# Reshaping an antibody against a Lymphocystivirus MYM-type domain

Our starting design is an antibody Fv that sits with loops from both chains against a largely helical face of its target, a MYM-type domain-containing protein from Lymphocystivirus.

Here is the target, which may be one domain of that protein: MLRCWWCTLEIISENKECPIRKEGDKLITIGKFCSLSCVKSFAIKESYFDPVYSESIRLIQLFNGDVKPALGFQVLRQYGGYMNPEEFKAYLTL

And here is the starting antibody: VH: EVQLVESGGGLVKPGGSLRLSCAASGFDAGRYLMHWVRQAPGKGLEWVSSITLYDRGIYYADSVKGRFTISRDNSGNSLFLQMNSLRVEDTAVYYCARLLHPYSVSDNEEYKDNWGQGTLVTVSS VL: QSVLTQTPSASGTPGQRVTISCSGSRSIIGINLLYWFQQFPGAAPQLLIYRNNIRASGVPARFSGSKSDTSASLAISGLRSEDEAHYYCAAFDKLTMKFVFGGGTKVTVL

Here is the predicted structure of the unmutated complex.
């Protein structure tokens, strides 16, 4: 089962990836995500742990413009929050 | 070359305090996730505390929360653990470590951790 | 009790395959990436595996890791006498922001 690295939900359609650096015209990427919103939330959190993800945030902006971060995955009912998976995904408009 | 050297361990009575130091060399410790991990004699590893890049996140095991404080001094490239209200069950070898976060992609050719030699803390009456 | 449960011991003869298990819930194993550490007597631990199955720098190919939603395994193929050590699984729990070690498995080479 393919799970999003941010929200932990199953990825049903094509996945997104997190850019970590640019080599020439080519983006080097990592991870599996439901949406660019999940990519951005992941990169913001992980920048606390690895400075490469500060570059990820910059690259997301550069290639995709302003991306709305996903809600914290803690809002999901399986983690003690109030939101079912369908409600959570509805907030991921892009 | 990366090196971590712990110091400040010793014998202390219950309720006492002790400050551990970890001197880092070969890298800028302020730019990395750093940890304290302890091991009681004959027992397994127990995580104690972590501090993220630029002190943006600080985390503690429940067993030490409110008694221990992790910090670092970027000018001296050092990590500290202030241990207050010490208990007999805090007796352990304390290691400082650089350990990459699971999603870390820095240093692609070197997926290595770095540990000090450990410093012994004995809490006994 | 650790939220990551390891069998306390395993043994094998030189050349055998030894498998060490690490059990836990989906919320600790399924959604997080796992480490494995090796620790020789009197020494600090050393990273062996990260991200479930990627060997750390300098780790021999005879060490391999695998994971399901509730368990992880470390396999040592072609067991050697120098593999006698304690082995720990670990995770950084993204839900609680706490690092967790398993209880450890002592591997004995007979």
């Amino acid at each position: 089962m393919l799970r999003c690295w941010w929200c932990t939900l199953e990825i049903i359609s094509e996945n997104k990836e997190c850019p970590i650096r640019k080599e020439g015209d080519k983006l080097i990427t990592i991870g599996k995500f439901c949406s660019l919103s999940c990519v951005k939330s992941f990169a913001i959190k992980e920048s606390y742990f690895d400075p490469v993800y500060s570059e990820s945030i910059r690259l997301i902006q550069l290639f995709n413009g302003d991306v709305k971060p996903a809600l914290g995955f803690q809002v999901l009912r399986q983690y003690g929050g109030y939101m079912n998976p369908e409600e959570f995904k509805a907030y991921l408009t892009l | 070359e990366v090196q971590l050297v712990e110091s400040g361990g010793g014998l202390v009575k219950p309720g006492g305090s002790l400050r551990l130091s970890c001197a880092a060399s070969g890298f800028d410790a302020g730019r990395y996730l750093m940890h304290w991990v302890r091991q009681a004699p004959g027992k397994g590893l127990e995580w104690v505390s972590s501090i993220t890049l630029y002190d943006r996140g600080i985390y503690y095991a429940d067993s030490v929360k409110g008694r221990f404080t992790i910090s670092r001094d970027n000018s001296g490239n050092s990590l500290f653990l202030q241990m207050n209200s010490l208990r007999v069950e805090d007796t352990a070898v304390y290691y400082c470590a650089r350990l990459l976060h699971p999603y870390s992609v820095s240093d692609n050719e070197e997926y290595k951790d770095n540990w000090g030699q450990g410093t012994l803390v004995t809490v006994s009456s | 009790q650790s939220v990551l449960t390891q069998t306390p011991s395993a043994s094998g003869t030189p050349g055998q395959r030894v498998t060490i298990s690490c059990s836990g819930s989906r919320s600790i194993i399924g959604i997080n990436l796992l480490y494995w550490f090796q620790q020789f007597p009197g020494a600090a631990p050393q990273l062996l595996i990260y991200r479930n199955n990627i060997r750390a720098s300098g780790v021999p190919a005879r060490f391999s890791g695998s994971k399901s939603d509730t368990s992880a395994s470390l396999a040592i193929s072609g067991l050697r006498s120098e593999d006698e050590a304690h082995y720990y699984c670990a995770a950084f729990d993204k839900l609680t922001m706490k690092f967790v070690f398993g209880g450890g498995t002592k591997v004995t080479v007979l």

Numbering runs sequentially along each chain, without an antibody numbering scheme. All structures and binding effects here are model predictions, so experiments might show something different.

Let's begin at target F49. Around it gather heavy-chain L33, T52, L53, Y59 and H101, along with light-chain F92 and M97. Nearby, heavy-chain R56 hydrogen-bonds to target S47 and leans on target Y48. From CDR-H3, heavy-chain Y103 lies against target W5, F42 and E46, while heavy-chain V105 meets target I20 and V52.

Light-chain K94 reaches the backbone of target W5, and light-chain L95 rests against target F73 and Y79. Target R3 forms a salt bridge with light-chain D69, but also sits near the positive charge of light-chain R26.

We compare each mutant with the best design so far, which we call the template.

## 1. Heavy-chain L53V + light-chain I31L

We begin with heavy-chain L53V + light-chain I31L, and the calculation favors the pair. In CDR-H2, the shorter valine keeps target P51 but lets go of Y48 and F49. In CDR-L1, leucine keeps target Y79 and loses T8. Light-chain L95 also leaves target Y79, and light-chain R26 moves away from target R3.

Relief of that charge repulsion may outweigh the lost packing, though we cannot credit either replacement alone. Both go forward into the new template.

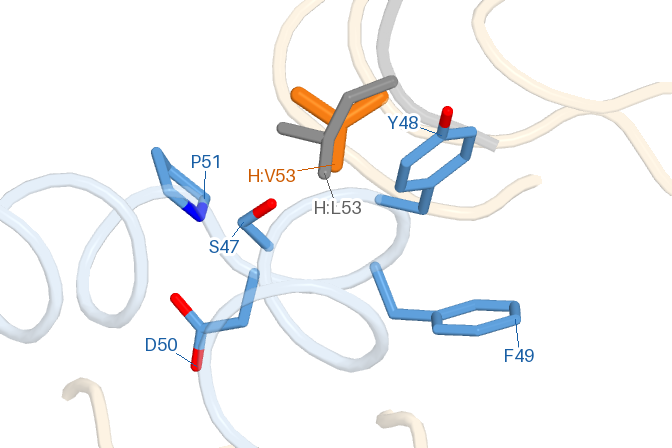
Heavy-chain L53V beside target Y48, F49 and P51, with the old side chain in gray, the new one in orange and target residues in blue. Here and below, any dashes link polar atoms that lie close in one sampled model; the text goes by what most predictions agree on, which may be fewer bonds.

## 2. Heavy-chain G57I + light-chain K94R

Heavy-chain G57I + light-chain K94R is disfavored. Isoleucine settles against target Y48, which glycine only grazes. Arginine preserves the lysine's contacts with target W5 and F73, adding hydrogen bonds to the target W6 backbone and, through its own backbone, to target K45.

However, heavy-chain T52 loses the hydrogen bond it makes in the template to the backbone of target Y48. Perhaps a branched residue in place of flexible glycine strains CDR-H2. We keep the template.

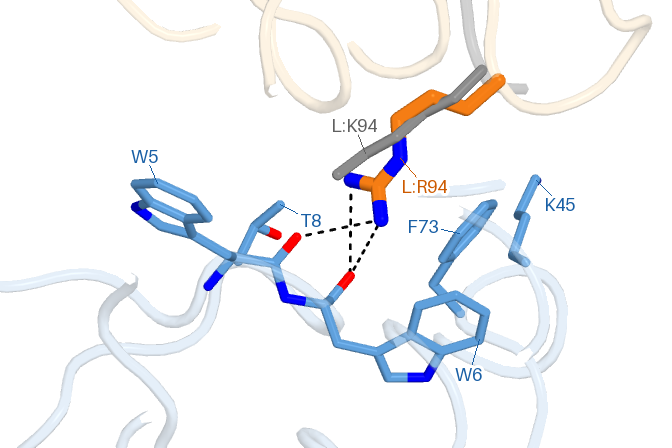
Light-chain K94R with target W5, W6, K45 and F73.

## 3. Light-chain G30E + K94R

With light-chain G30E + K94R, the calculation shows no real preference. Arginine makes the same additional hydrogen bonds as before. Glutamate, replacing a CDR-L1 glycine with no lasting target contact, forms a salt bridge with target R3.

Why no gain? Charged groups give up some water to pair, and that cost may cancel the benefit. Neither replacement is carried forward.

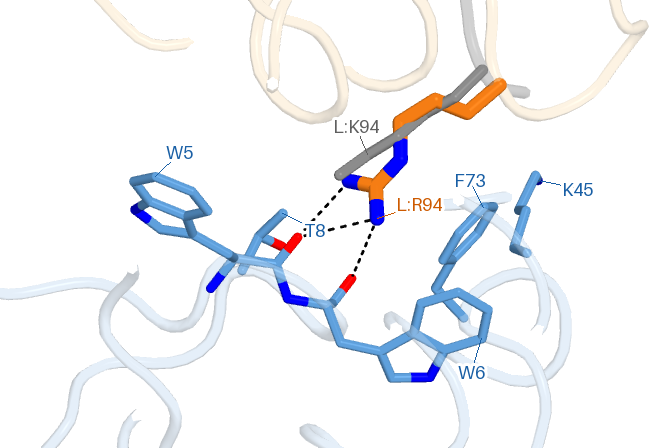
Light-chain K94R among target W5, W6, T8, K45 and F73.

## 4. Heavy-chain Y103F + light-chain G30E

Now take heavy-chain Y103F + light-chain G30E, which the calculation strongly disfavors. Phenylalanine lacks only the tyrosine's hydroxyl. Its ring still lies against target W5, F42 and E46, and its backbone still bonds to target Y53. The glutamate again pairs with target R3.

These contacts do not explain so large a drop, and we cannot assign it to one replacement. The template stands.

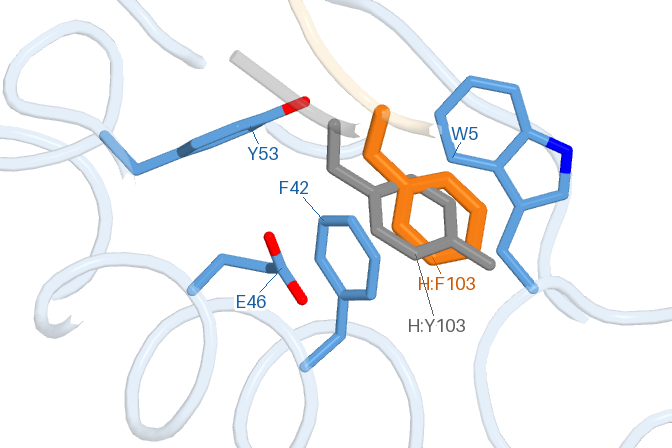
Heavy-chain Y103F with target W5, F42, E46 and Y53.

## 5. Heavy-chain Y54K + I58T

Heavy-chain Y54K + I58T comes out disfavored. Neither CDR-H2 position holds a steady contact with the target, before or after, but look at their neighbors. Heavy-chain T52 and R56 lose their hydrogen bonds to the backbones of target Y48 and S47, respectively, and heavy-chain V53 leaves target P51.

Light-chain L31 gains target Q78 and light-chain K94 reaches the target W6 backbone, but light-chain R26 drifts back toward target R3. Residues outside the interface may therefore help position those within it. We carry neither replacement forward.

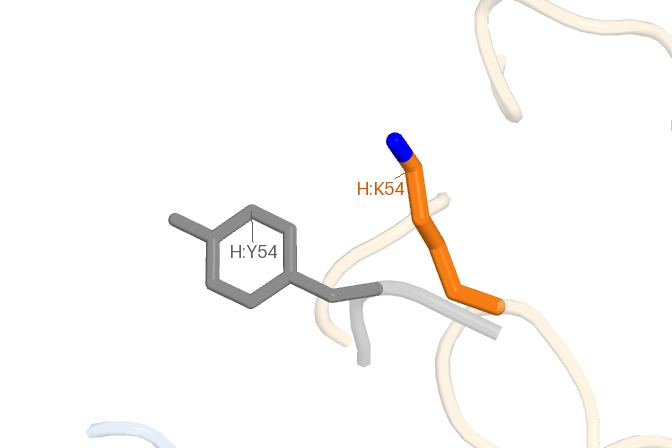
Heavy-chain Y54K, with no target residue near enough to be drawn.

## 6. Heavy-chain Y54K + light-chain G30E

Combine heavy-chain Y54K + light-chain G30E, and the calculation disfavors the result. The lysine, like the tyrosine it replaces, has no persistent target partner, while the glutamate gains its salt bridge with target R3. On paper we have only added an attraction, so the contacts leave this outcome unexplained. The template is unchanged.

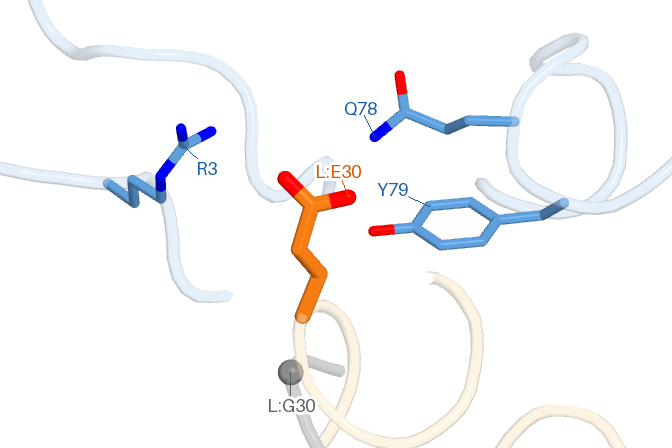
Light-chain G30E with target R3, Q78 and Y79.

## 7. Heavy-chain L33P + light-chain G30E

The mutant heavy-chain L33P + light-chain G30E is disfavored. In CDR-H1, proline gives up the leucine's contact with target F49, and the antibody shifts on the target. Heavy-chain H101 also loses target F49, while heavy-chain T52 and R56 lose their bonds to the target backbone at Y48 and S47.

New contacts do appear. The glutamate lies against target R3 and pairs with it, heavy-chain R56 bonds to the target Y48 backbone, and light-chain L31 and R51 meet target Q78 and W5, respectively. They apparently cannot make up for a loosened pocket around target F49, and we stay with the template.

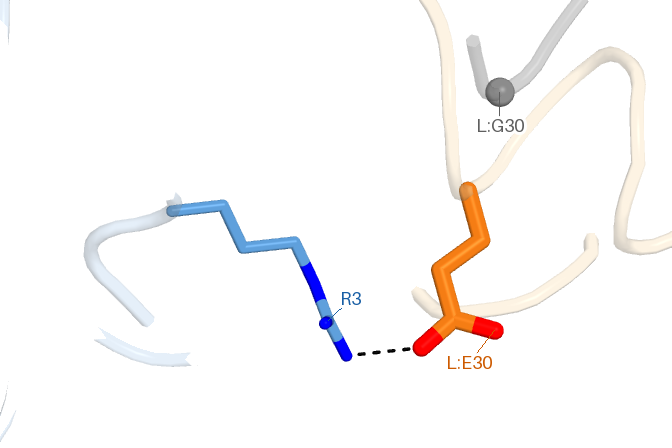
Light-chain G30E beside target R3.

## 8. Light-chain I54Q + L95G

Light-chain I54Q + L95G is heavily disfavored by the calculation. The antibody can no longer be placed reliably, so we have no new contacts to read. In the template, light-chain I54 in CDR-L2 has no regular target contact, whereas light-chain L95 in CDR-L3 covers target F73 and Q74.

Glycine would remove that nonpolar cover and loosen the loop, making it the likelier cause, though this pair cannot prove it. Both replacements are dropped.

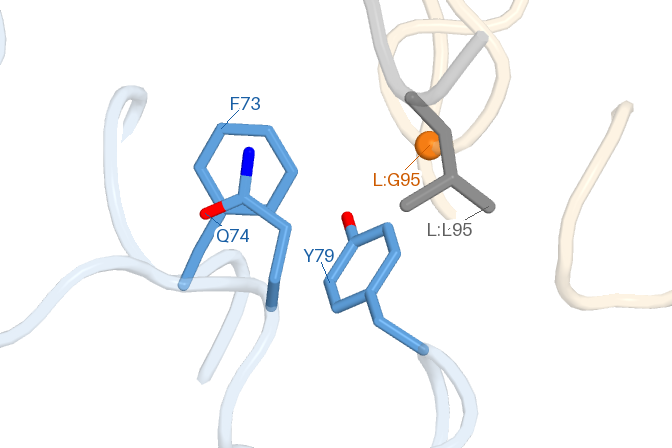
Light-chain L95G with target F73, Q74 and Y79.

## 9. Heavy-chain T52K + light-chain R26N

Next comes heavy-chain T52K + light-chain R26N, a strongly disfavored mutant. Again there is no trustworthy arrangement of the complex. In the template, light-chain R26 only brushes target Q78, but heavy-chain T52 bonds to the target Y48 backbone and touches target F49. A long, charged lysine probably cannot do the compact threonine's job in that space. The template remains.

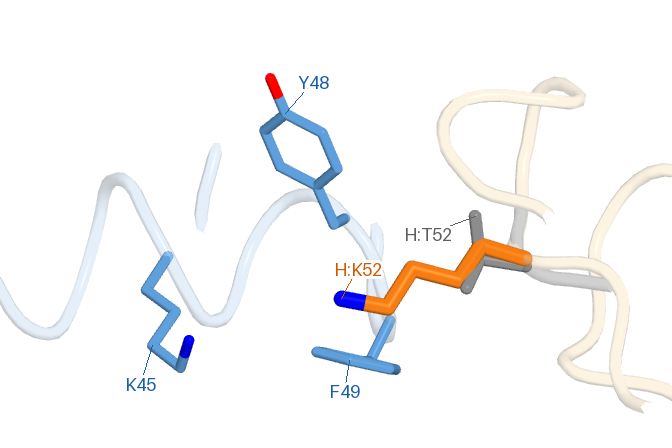
Heavy-chain T52K, laid onto the template's pose, with target K45, Y48 and F49.

## 10. Heavy-chain L33F + Y103F

When we make heavy-chain L33F + Y103F, the calculation disfavors it by a wide margin. No dependable pose emerges, so we reason from the old contacts. Heavy-chain L33 borders target F49, where a rigid, larger ring might crowd the pocket. Heavy-chain Y103 lies against target W5, F42 and E46, and the effect of losing its hydroxyl cannot be separated out here. We keep neither replacement.

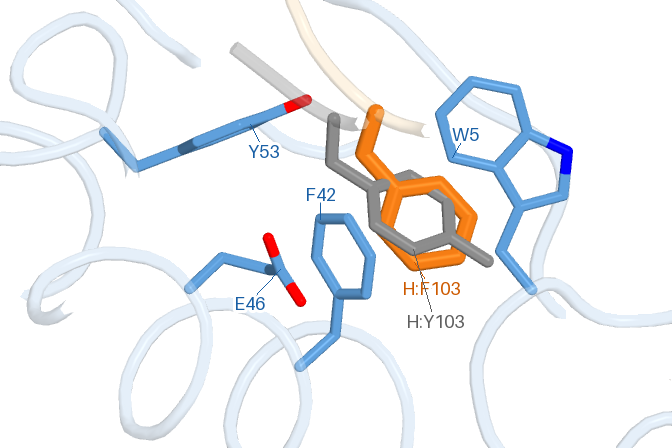
Heavy-chain Y103F alongside target W5, F42, E46 and Y53.

## 11. Heavy-chain T52I + Y103V

Heavy-chain T52I + Y103V proves sharply disfavored, and its position on the target is uncertain. Isoleucine has no hydroxyl to offer the backbone of target Y48. Valine is probably too short to span target W5, F42 and E46 as an aromatic ring does. Either loss could matter, or both, and the template holds.

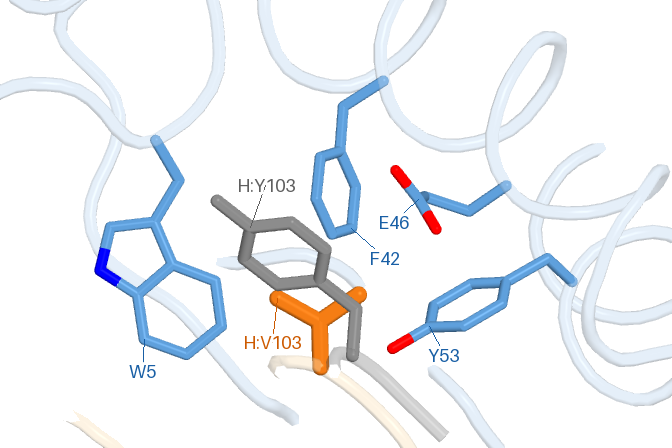
Heavy-chain Y103V with target W5, F42, E46 and Y53.

## 12. Heavy-chain S104Y + light-chain L95V

Consider heavy-chain S104Y + light-chain L95V: the calculation strongly disfavors it. Tyrosine presses against target D50, which serine hardly reaches. Valine meets target Y79 in place of the leucine's partners, target F73 and Q74. Light-chain K94 also gains target Y79 and a bond to the target W6 backbone.

A bulky ring may screen the target aspartate from water, or the shorter valine may leave the F73 patch poorly covered. We retain the template.

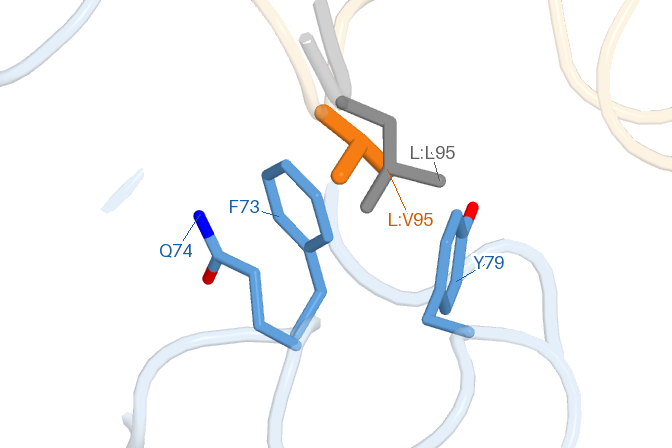
Light-chain L95V with target F73, Q74 and Y79.

## 13. Heavy-chain R56W + S106R

Heavy-chain R56W + S106R is greatly disfavored. In CDR-H3, the new arginine turns a glancing contact with target D50 into a salt bridge. In CDR-H2, tryptophan still rests on target Y48 but loses the old arginine's hydrogen bonds to target S47. Heavy-chain T52 also loses its bond to the target Y48 backbone.

That polar network may well be worth more than the added charge pair. Neither replacement goes forward.

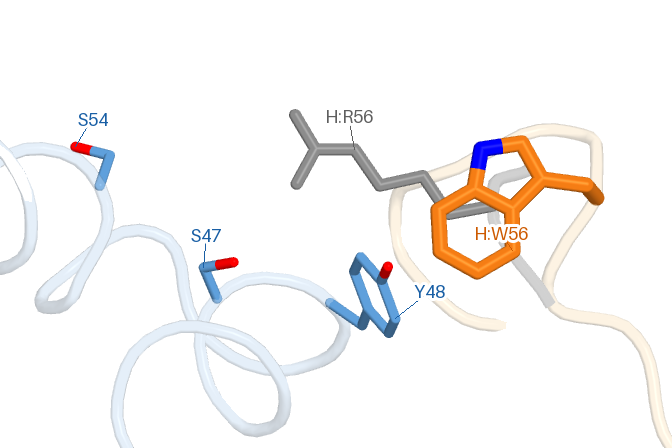
Heavy-chain R56W with target S47, Y48 and S54.

## 14. Light-chain K94R + M97E

We turn to light-chain K94R + M97E, which is favored by the calculation. Arginine keeps target F73 and bonds to the backbone of target W6 as well as W5. Glutamate trades the methionine's contact with target F49 for a salt bridge with target K45.

The arginine's broad tip suits neighboring backbone carbonyls, and an acid complements the target lysine. Earlier mutants containing light-chain K94R bring no gain, which hints at the glutamate or the combination, but neither is tested alone. Both enter the template.

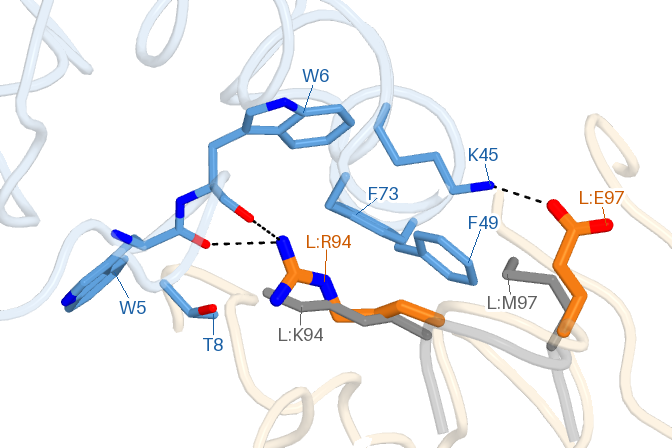
Light-chain K94R + M97E with target W5, W6, K45, F49 and F73.

## 15. Heavy-chain Y54K + Y103F

On this template, heavy-chain Y54K + Y103F comes out about even. Position 54 still has no steady target partner, and phenylalanine preserves the contacts of heavy-chain Y103, although light-chain R94 loses its bond to target W6.

Both replacements appear earlier in disfavored mutants, so their cost seems to depend on the surrounding sequence. The contacts do not tell us why. The template stays as it is.

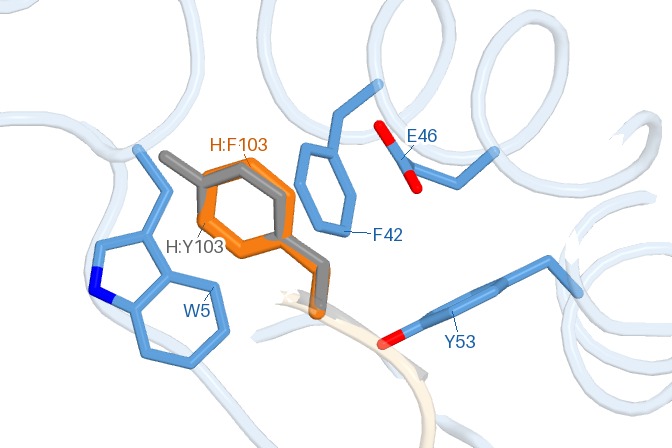
Heavy-chain Y103F near target W5, F42, E46 and Y53.

## What this target wants from a binder

The best design overall is mutant 14, carrying heavy-chain L53V and light-chain I31L + K94R + M97E. The calculation strongly favors it over the start and models its interface with confidence.

Here is its sequence: VH: EVQLVESGGGLVKPGGSLRLSCAASGFDAGRYLMHWVRQAPGKGLEWVSSITVYDRGIYYADSVKGRFTISRDNSGNSLFLQMNSLRVEDTAVYYCARLLHPYSVSDNEEYKDNWGQGTLVTVSS VL: QSVLTQTPSASGTPGQRVTISCSGSRSIIGLNLLYWFQQFPGAAPQLLIYRNNIRASGVPARFSGSKSDTSASLAISGLRSEDEAHYYCAAFDRLTEKFVFGGGTKVTVL

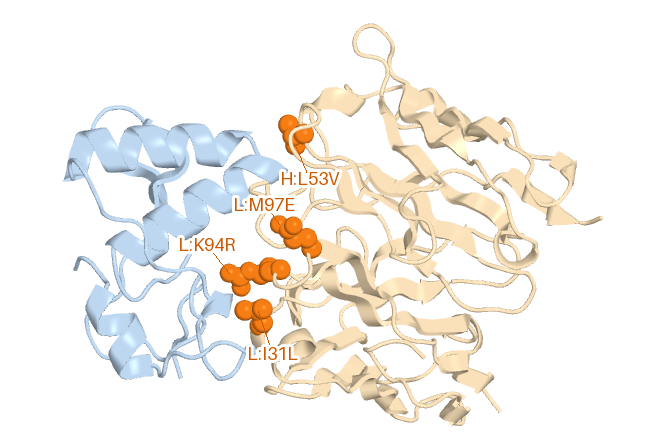
The whole final complex, with the target in pale blue, the antibody in pale orange and side chains that differ from the start as orange spheres.

The predictions favor a snug pocket around target F49, built from heavy-chain L33, T52, V53, Y59 and H101 and light-chain F92. At its edge, they favor hydrogen-bond donors for target Y48 and S47: a compact threonine at heavy-chain 52 and an arginine at heavy-chain 56. In CDR-H3, the favored design has an aromatic ring at heavy-chain 103 against target W5 and F42, and a nonpolar heavy-chain V105, never varied here, among target I20, I30, V52 and Y53.

On the light chain, the predictions favor leucines at 31 and 95 over target F73, Q74 and Y79. They also favor arginine at light-chain 94, reaching the target W5 and W6 backbone, together with glutamate at light-chain 97, facing target K45.

With the caution that every replacement comes in a pair, they argue against proline or a bulky ring at heavy-chain 33, disturbing the CDR-H2 hydrogen bonds, and shrinking heavy-chain 103 or light-chain 95. And no mutant that adds a salt bridge to target R3 or D50 improves predicted binding, so judge each new contact alongside what happens to the rest of the interface.